Shaping an antibody Fv against a DUF4399 domain

The surface our binder covers is a patch of strands and neighboring loops on a DUF4399 domain-containing protein from unclassified Gemmatimonadaceae. Everything you hear about structures and binding comes from prediction, not from measurement at the bench.

Here is the target: MPIRFLAAALLAVVSAAPTLRAQATPAQTPAPEISIREPRDGATVPRTFTVVFGLKNWGVAPASVNFPRTGHFHILINTDAGAPGTLIPADSLHRHFGTGAIETTLTLAPGTYTLRAVLGDHEHKVISRELVSAPIRITVR

And here is the starting Fv: VH: QVQLQQSGDDLVKPGASVKLSCKASGYDFTIYFMDWIKQRPGQGLEWIGRIDPGSGKTYYNEIFKGKATLTVDISSSTAYIQLSSLSSEDSAVYFCARGSYDDFSLDYWGQGTSVTVSS VL: DIQMTQSPASLSASVGETVTITCRTSGDIEIFVAWYQQKQGKSPQLLVYNTDFLADGVPSRFSGSGSVTQYTLKISSLQPEDFGNYYCQHYIKYPLTFGGGTKVEIK

The predicted pose of the binder on its target:
Amino acid sequence: MPIRFLAAALLAVVSAAPTLRAQATPAQTPAPEISIREPRDGATVPRTFTVVFGLKNWGVAPASVNFPRTGHFHILINTDAGAPGTLIPADSLHRHFGTGAIETTLTLAPGTYTLRAVLGDHEHKVISRELVSAPIRITVR
Amino acid sequence: QVQLQQSGDDLVKPGASVKLSCKASGYDFTIYFMDWIKQRPGQGLEWIGRIDPGSGKTYYNEIFKGKATLTVDISSSTAYIQLSSLSSEDSAVYFCARGSYDDFSLDYWGQGTSVTVSS
Amino acid sequence: DIQMTQSPASLSASVGETVTITCRTSGDIEIFVAWYQQKQGKSPQLLVYNTDFLADGVPSRFSGSGSVTQYTLKISSLQPEDFGNYYCQHYIKYPLTFGGGTKVEIK
């Protein structure tokens, strides 16, 4: 009654997996987005109210700073921005906020207004139309 | 405390030029406008123009184009007005005044510089 | 250019009286008007901005009002220290012109 057990040889199956080349996907730069977060479209506000800006995929810098992919906020009241590279005026309907702040205060007479946020470069020029917000309509009481 | 210190009074000859200064202190010079205002003896206020020190952009009353040149030196927080081809009509007190970006009003004024053009 | 027509050019009033100074504009300036006081031999000082906001430290007897093309500065209960010259200025667009001024004298 002799039972011979042979030790099972450990079969290391090394499958030659095909070498996958990492195929470079073309880099995509996310599109910038700009908005007025407060007030909301259709809001009723007092004569003095806070505006809060929103920005995605772009940087904020003071007006004195020339740095790639940065700018500072402007508020346009009852008017639209020009083409990229045009100067944003500095008057009562085109407010410059050159500190790089993301909040500001407006004072307006009672009535209805359209507001837009625009990002200007260090020369106060329109950077791109993607950095001009959709308008909001507000009522000032 | 915001202060605007203007240069001393000048007596000048017709046809000369003069450069007046306005030194700012107590705030960030680069984030407010600096305006210049003319007042002839016994007369009202006349807006000459403004400069944005952050960008160097200038805005002139058309009647002062060619007469007045506005500049700034950011490192010294000083604004300048140069008046050229002086005549008796340029004899006045010249004020600098700080303009807010938020409401554009002139909230702080220098003491004024008197320019006298004598024949 | 927006023209500022200030009236009256001068007025005399007694202490305790109420006086009103008016600016009329050649175009709609919305709220964008300021008022300045200039005492003899002194620099102007901001009194009122954006039509009816008092500058810091300005007594409540001063008030501003108006809209569109007519704006007023009111001095209630006139005090001896209120005599001097008063100027309106608009700032809706360039040039930022002043009114012609109003001289306020105490009777």
């Amino acid at each position: 009654m002799p039972i011979r057990f042979l030790a099972a040889a450990l079969l290391a199956v090394v499958s030659a997996a095909p070498t996958l080349r990492a195929q470079a996907t073309p880099a995509q730069t996310p599109a910038p987005e700009i908005s007025i977060r407060e007030p909301r479209d259709g809001a009723t506000v007092p004569r003095t109210f806070t505006v809060v800006f929103g920005l995605k995929n772009w940087g904020v810098a003071p007006a004195s700073v020339n740095f790639p992919r940065t700018g500072h906020f402007h508020i346009l009241i009852n008017t639209d921005a020009g083409a990229p590279g045009t100067l944003i005026p500095a008057d009562s309907l085109h407010r410059h906020f050159g500190t790089g702040a993301i909040e500001t205060t407006l004072t307006l007479a009672p009535g209805t207004y359209t507001l837009r946020a625009v990002l200007g470069d260090h020369e106060h020029k329109v950077i791109s139309r993607e950095l001009v917000s959709a308008p909001i309509r507000i009522t000032v009481r | 405390q915001v202060q605007l210190q203007q240069s001393g009074d000048d007596l000048v000859k017709p046809g000369a030029s003069v450069k007046l200064s306005c030194k700012a202190s107590g705030y960030d010079f680069t984030i407010y406008f600096m305006d210049w205002i003319k007042q002839r003896p016994g007369q009202g206020l006349e807006w000459i123009g403004r400069i944005d020190p952050g960008s160097g952009k200038t805005y002139y009353n058309e009647i002062f184009k060619g007469k007045a040149t506005l500049t700034v030196d950011i490192s010294s927080s000083t604004a300048y007005i140069q008046l050229s081809s002086l005549s008796s009509e340029d004899s006045a007190v010249y004020f600098c005044a700080r303009g807010s970006y938020d409401d554009f009003s002139l909230d702080y004024w220098g003491q004024g510089t008197s320019v006298t053009v004598s024949s | 250019d927006i023209q500022m027509t200030q009236s009256p050019a001068s007025l005399s009033a007694s202490v305790g009286e109420t006086v009103t100074i008016t600016c009329r504009t050649s175009g709609d300036i919305e709220i964008f008007v300021a008022w300045y006081q200039q005492k003899q031999g002194k620099s102007p000082q901001l009194l009122v901005y954006n039509t009816d906001f008092l500058a810091d430290g300005v007594p409540s007897r001063f008030s501003g009002s108006g809209s569109v093309t007519q704006y007023t500065l009111k001095i209630s209960s006139l005090q001896p220290e209120d005599f001097g010259n008063y100027y309106c200025q608009h700032y809706i667009k360039y040039p930022l012109t002043f009114g012609g001024g109003t001289k306020v004298e105490i009777k």

Numbering runs sequentially along each chain. Binder residues carry VH or VL; the others are the target's. Each step mutates the template, our best design so far.

1. We begin with VL D52L/Y91F. The aspartate forms a salt bridge with R47, and the tyrosine makes a backbone hydrogen bond with S92. The pair is predicted to be unfavorable for binding, and no reliable pose emerges. Leucine cannot pair with arginine's charge, a plausible cost, though two things change at once.

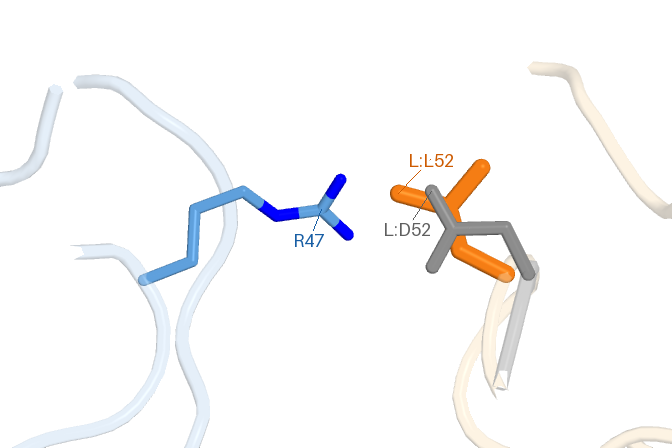
VL D52L beside target R47, with the old side chain gray, the new one orange and the target blue, as in every close-up. Throughout, dashed lines are the polar contacts of just the one model drawn; a bond that most other predictions lack is treated as absent in the text.

2. Next come VH D102V and VL I92L. The aspartate has a backbone hydrogen bond with R95, while the isoleucine grazes D91 and S92. With these in place, the binder underperforms the template in the prediction, and its placement is uncertain. Perhaps branched valine disturbs the loop holding that bond.

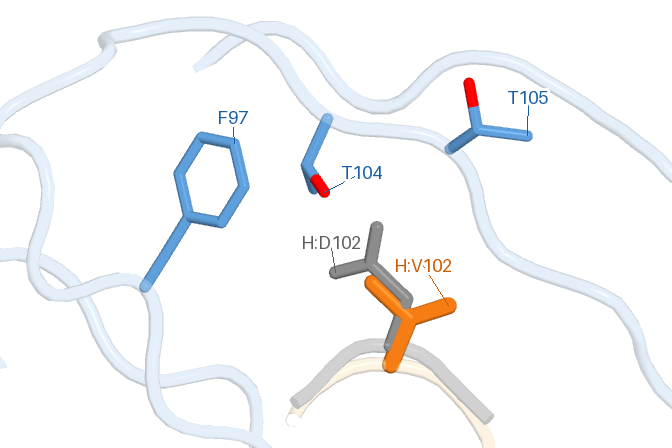
VH D102V with target F97, T104 and T105.

3. Now take VH G54A/Y101S with VL I92K. The glycine has no steady contact, the tyrosine rests on H96, and the isoleucine brushes D91 and S92. The computed consequence for complex formation is a gain, and this becomes the template. Alanine just reaches H122, E123 and H124, and serine still packs against H96. Lysine makes a backbone hydrogen bond with S92, while VL Y91 loses its own. The loops may settle better, but we cannot credit any one mutation.

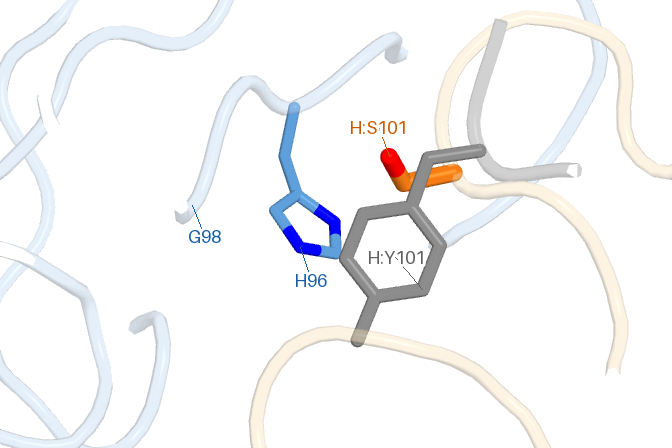
VH Y101S with target H96 and G98.

4. This step combines VH I31F/F104K with VL I31T. VH I31 lies against G98 and T99, VH F104 against A90, D91 and R95, and VL I31 against T107, L108 and A109. Predicted affinity falls sharply, leaving no trustworthy pose. Three hydrophobic contacts change together, and lysine near R95 may add repulsion.

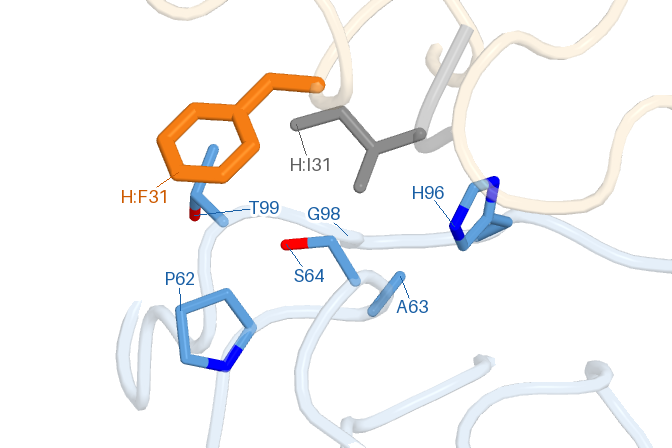
VH I31F with target S64, H96, G98 and T99.

5. We try VH D52N and VL I31Y. The aspartate skims H124, and the isoleucine sits on T107 through A109. The combination is predicted to be strongly unfavorable, with no settled pose. Tyrosine may be too bulky here, or the aspartate's charge may matter.

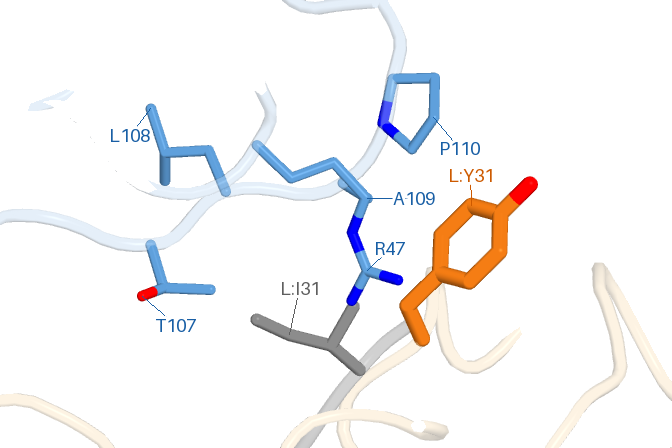
VL I31Y with target R47 and T107 through P110.

6. Consider VH I31D/S105T with VL I31V. VH I31 covers G98 and T99, the serine has no stable partner, and VL I31 covers T107 through A109. With these in place, the modelled binder falls far short of the template and cannot be placed reliably. One suspect is the aspartate, since burying a charge at a packing site is usually costly.

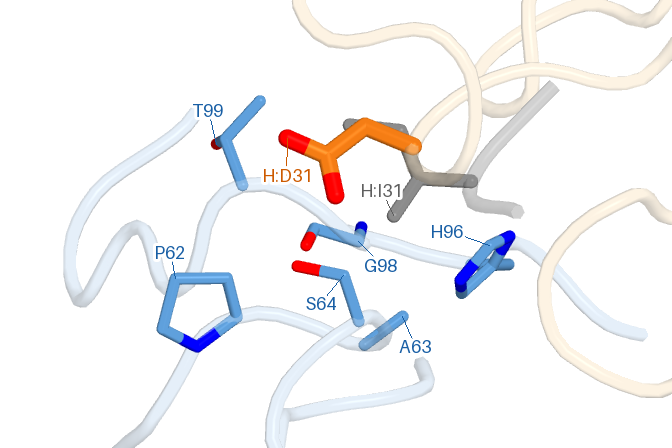
VH I31D with target S64, H96, G98 and T99.

7. Here we make VH D52T/S101A, where the aspartate lightly touches H124 and the serine packs against H96. For complex formation, the prediction is a loss. Threonine grazes A90 and H124, and alanine keeps only a faint contact with H96. VH Y59 gains packing and a hydrogen bond to A90's backbone, apparently too little to offset the loosened hold on H96 or the missing charge.

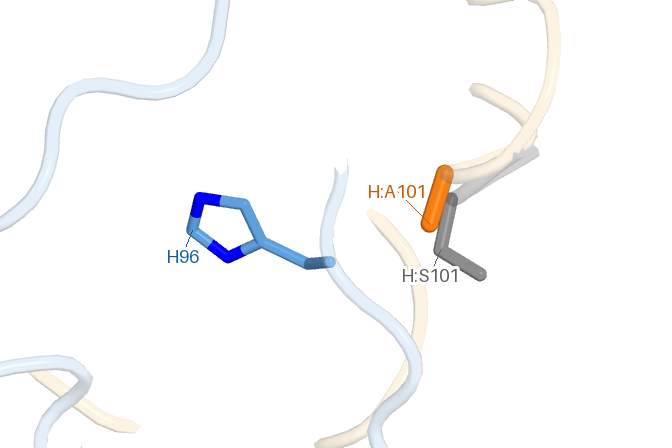
VH S101A beside target H96.

8. Then come VH D28S/D102H and VL N50G. VH D28 hydrogen-bonds to S64, VH D102 has its backbone bond with R95, and the asparagine brushes R47 and T107. Computed affinity drops steeply, and the pose is unresolved. Removing two acids opposite a surface bearing arginines could contribute, as could glycine's flexibility.

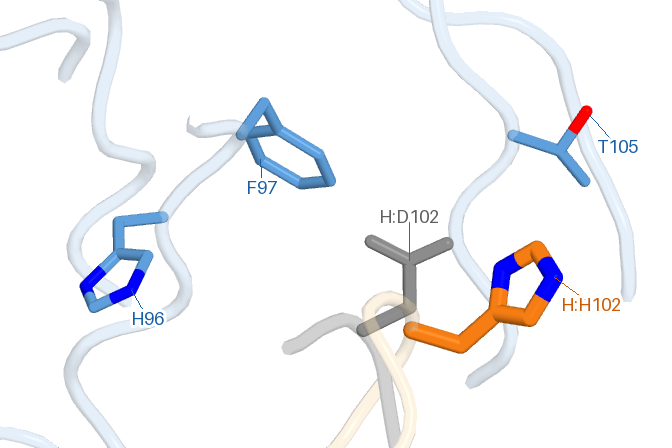
VH D102H with target H96, F97 and T105.

9. We turn to VH S55D with VL F32P/Y94W. The serine skims L87 and E123, the phenylalanine lies on S92 and R95, and the tyrosine hydrogen-bonds to A90's backbone. The set is predicted to be highly unfavorable, giving no dependable pose. Each is a plausible culprit: aspartate puts an acid near E123, proline removes an aromatic face, and tryptophan lacks the hydroxyl.

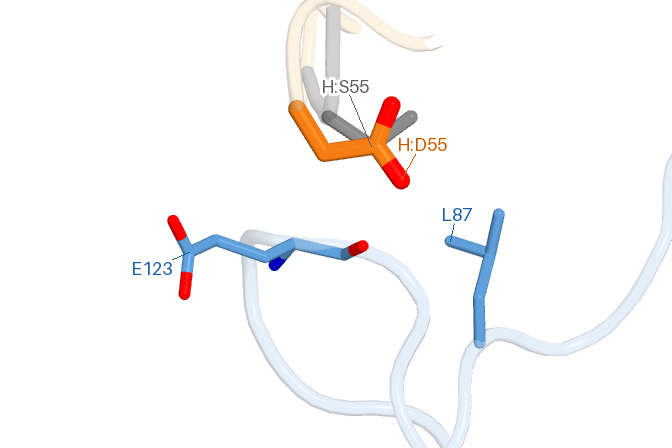
VH S55D with target L87 and E123.

10. Now we have VH F33Y/D52N/A54Q. The phenylalanine packs against A90, the aspartate grazes H124, and the alanine brushes H122 through H124. With these in place, the binder trails the template badly in the model, with no convincing placement. Larger side chains may crowd this corner. VH D52N also appears in step 5, which is suggestive but does not isolate it.

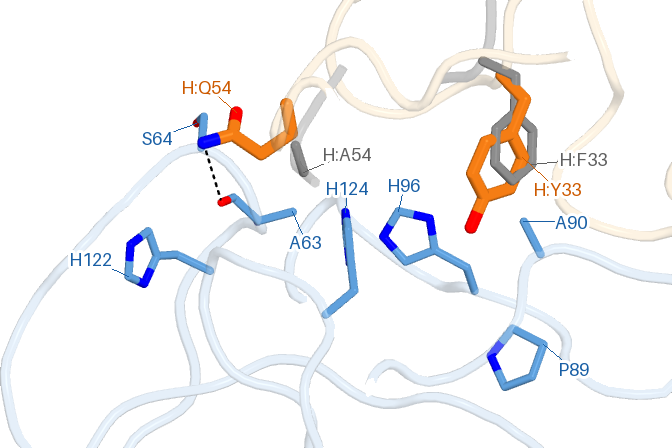
VH A54Q and F33Y with target P89, A90, H96, H122 and H124.

11. Take VH K57Y and VL D52E. The lysine lies along L87, and the aspartate pairs with R47. The expected consequence for the complex is a loss, and the pose is uncertain. Glutamate keeps the charge, so its extra length may spoil the salt bridge, or the rigid tyrosine may fit L87 poorly.

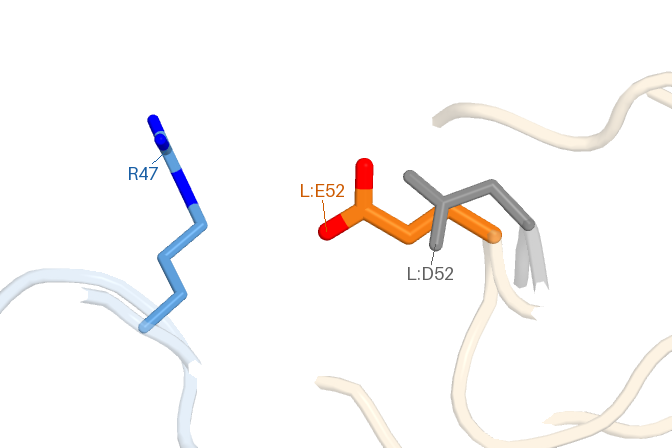
VL D52E beside target R47.

12. Next are VH D102R and VL F53L. The aspartate makes its backbone bond with R95, and the phenylalanine rests on T107. Predicted affinity falls a long way, and no firm pose remains. Arginine could repel R95, and leucine offers less flat surface. Valine, histidine and arginine all remove the acid at VH 102, but always alongside other mutations.

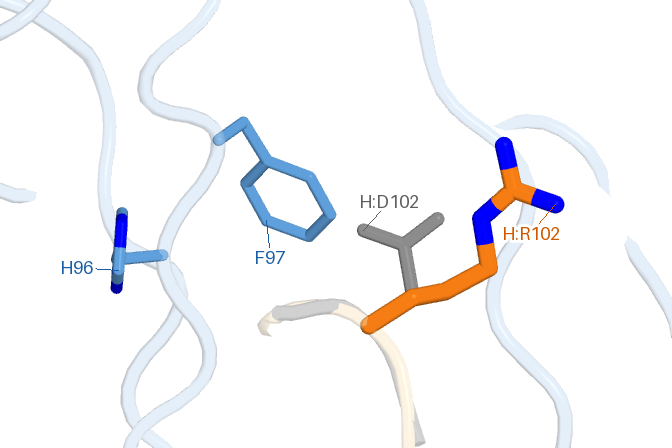
VH D102R with target H96 and F97.

13. Here is VL I31V alone, at the isoleucine that covers T107, L108 and A109. It is predicted to be strongly favorable for binding, and we carry it forward. Valine keeps the same partners, while VH Y59 gains a hydrogen bond to A90's backbone and VL F53 now packs against T48. Trimming one carbon probably lets the Fv seat better. This also suggests that the VH mutations drive the predicted loss in step 6.

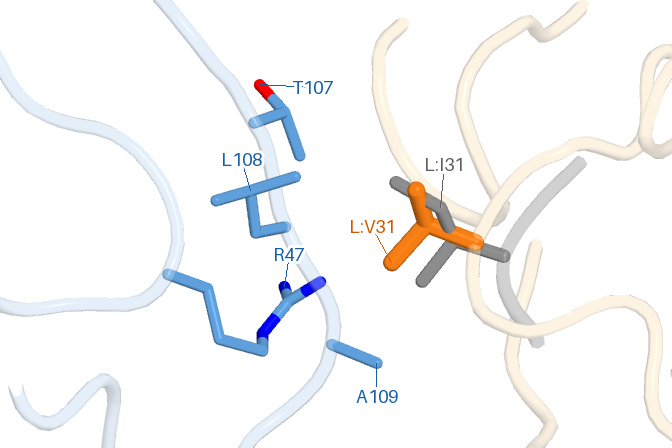
VL I31V with target R47, T107, L108 and A109.

14. We make VH T30A and VL F32Y. The threonine sits against S64, and the phenylalanine against S92 and R95. With both in place, the binder outperforms the template in the prediction and replaces it. Alanine still touches S64, and tyrosine keeps the ring's packing while adding a hydrogen bond to R95. That bond is the likely reason, although the alanine may share the credit.

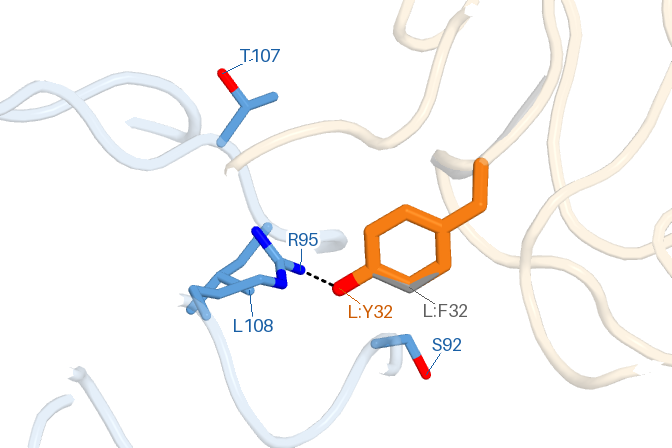
VL F32Y with target S92, R95, T107 and L108.

15. Take VH A30P and VL V31L. The alanine contacts S64, and the valine T107 through A109. The modelled consequence for the complex is a loss. Proline still meets S64, but leucine packs against R47 and A109, giving up T107 and L108, and VL E30 loses its contact with A109. Leucine's shape seems to suit this spot less well, though proline may contribute.

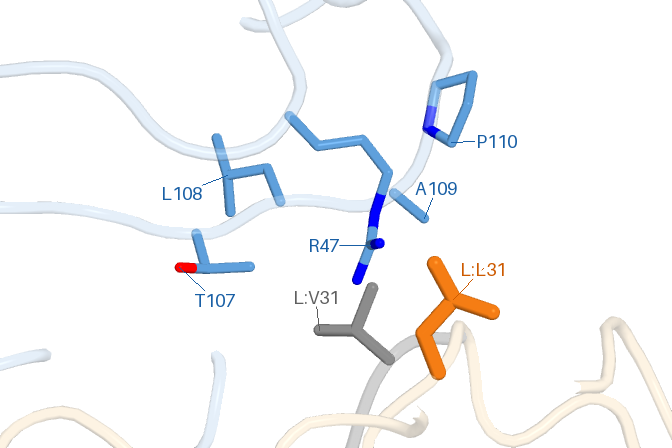
VL V31L with target R47 and T107 through P110.

Our best design is therefore the one from step 14, carrying VH T30A/G54A/Y101S and VL I31V/F32Y/I92K. It is predicted to bind far better than the start, with a confidently modelled interface.

Its sequence is: VH: QVQLQQSGDDLVKPGASVKLSCKASGYDFAIYFMDWIKQRPGQGLEWIGRIDPASGKTYYNEIFKGKATLTVDISSSTAYIQLSSLSSEDSAVYFCARGSSDDFSLDYWGQGTSVTVSS VL: DIQMTQSPASLSASVGETVTITCRTSGDIEVYVAWYQQKQGKSPQLLVYNTDFLADGVPSRFSGSGSVTQYTLKISSLQPEDFGNYYCQHYKKYPLTFGGGTKVEIK

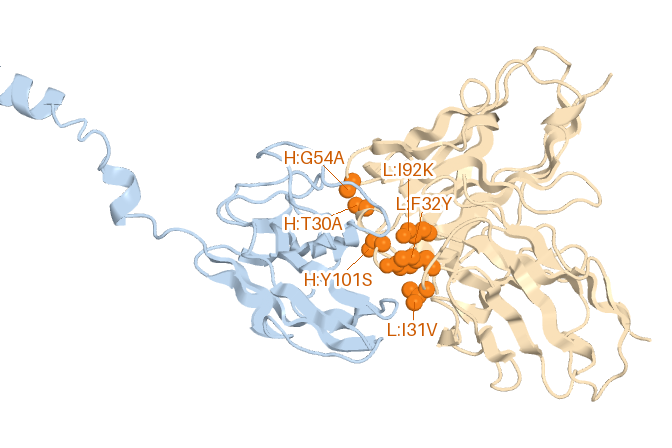
The final complex, with the target pale blue, the binder pale orange and the side chains that differ from the start as orange spheres.

So what does this target want? The predictions favor a compact, branched hydrophobic side chain against T107 through A109, with valine at VL 31 the clearest single lesson. They favor aromatics around A90 through R95: VH F33 and F104 for packing, and VH Y59, VL Y32 and VL Y94 for packing plus hydrogen bonds. VH I31 covers G98 and T99, VH K57 lies on L87, and VL F53 rests on T48.

Small residues serve at VH 30, 54 and 101, where the serine ends up hydrogen-bonded to H96's backbone, and VL K92 holds S92 through a backbone bond. Aspartates supply further anchors: VL D52 to R47, VH D28 to S64, VH D52 to H124, and VH D102, through the backbone, to R95.

The predictions argue against replacing those acids, putting charges at hydrophobic packing sites, or enlarging VL 31. Because these warnings come from combined mutations, each remains an inference.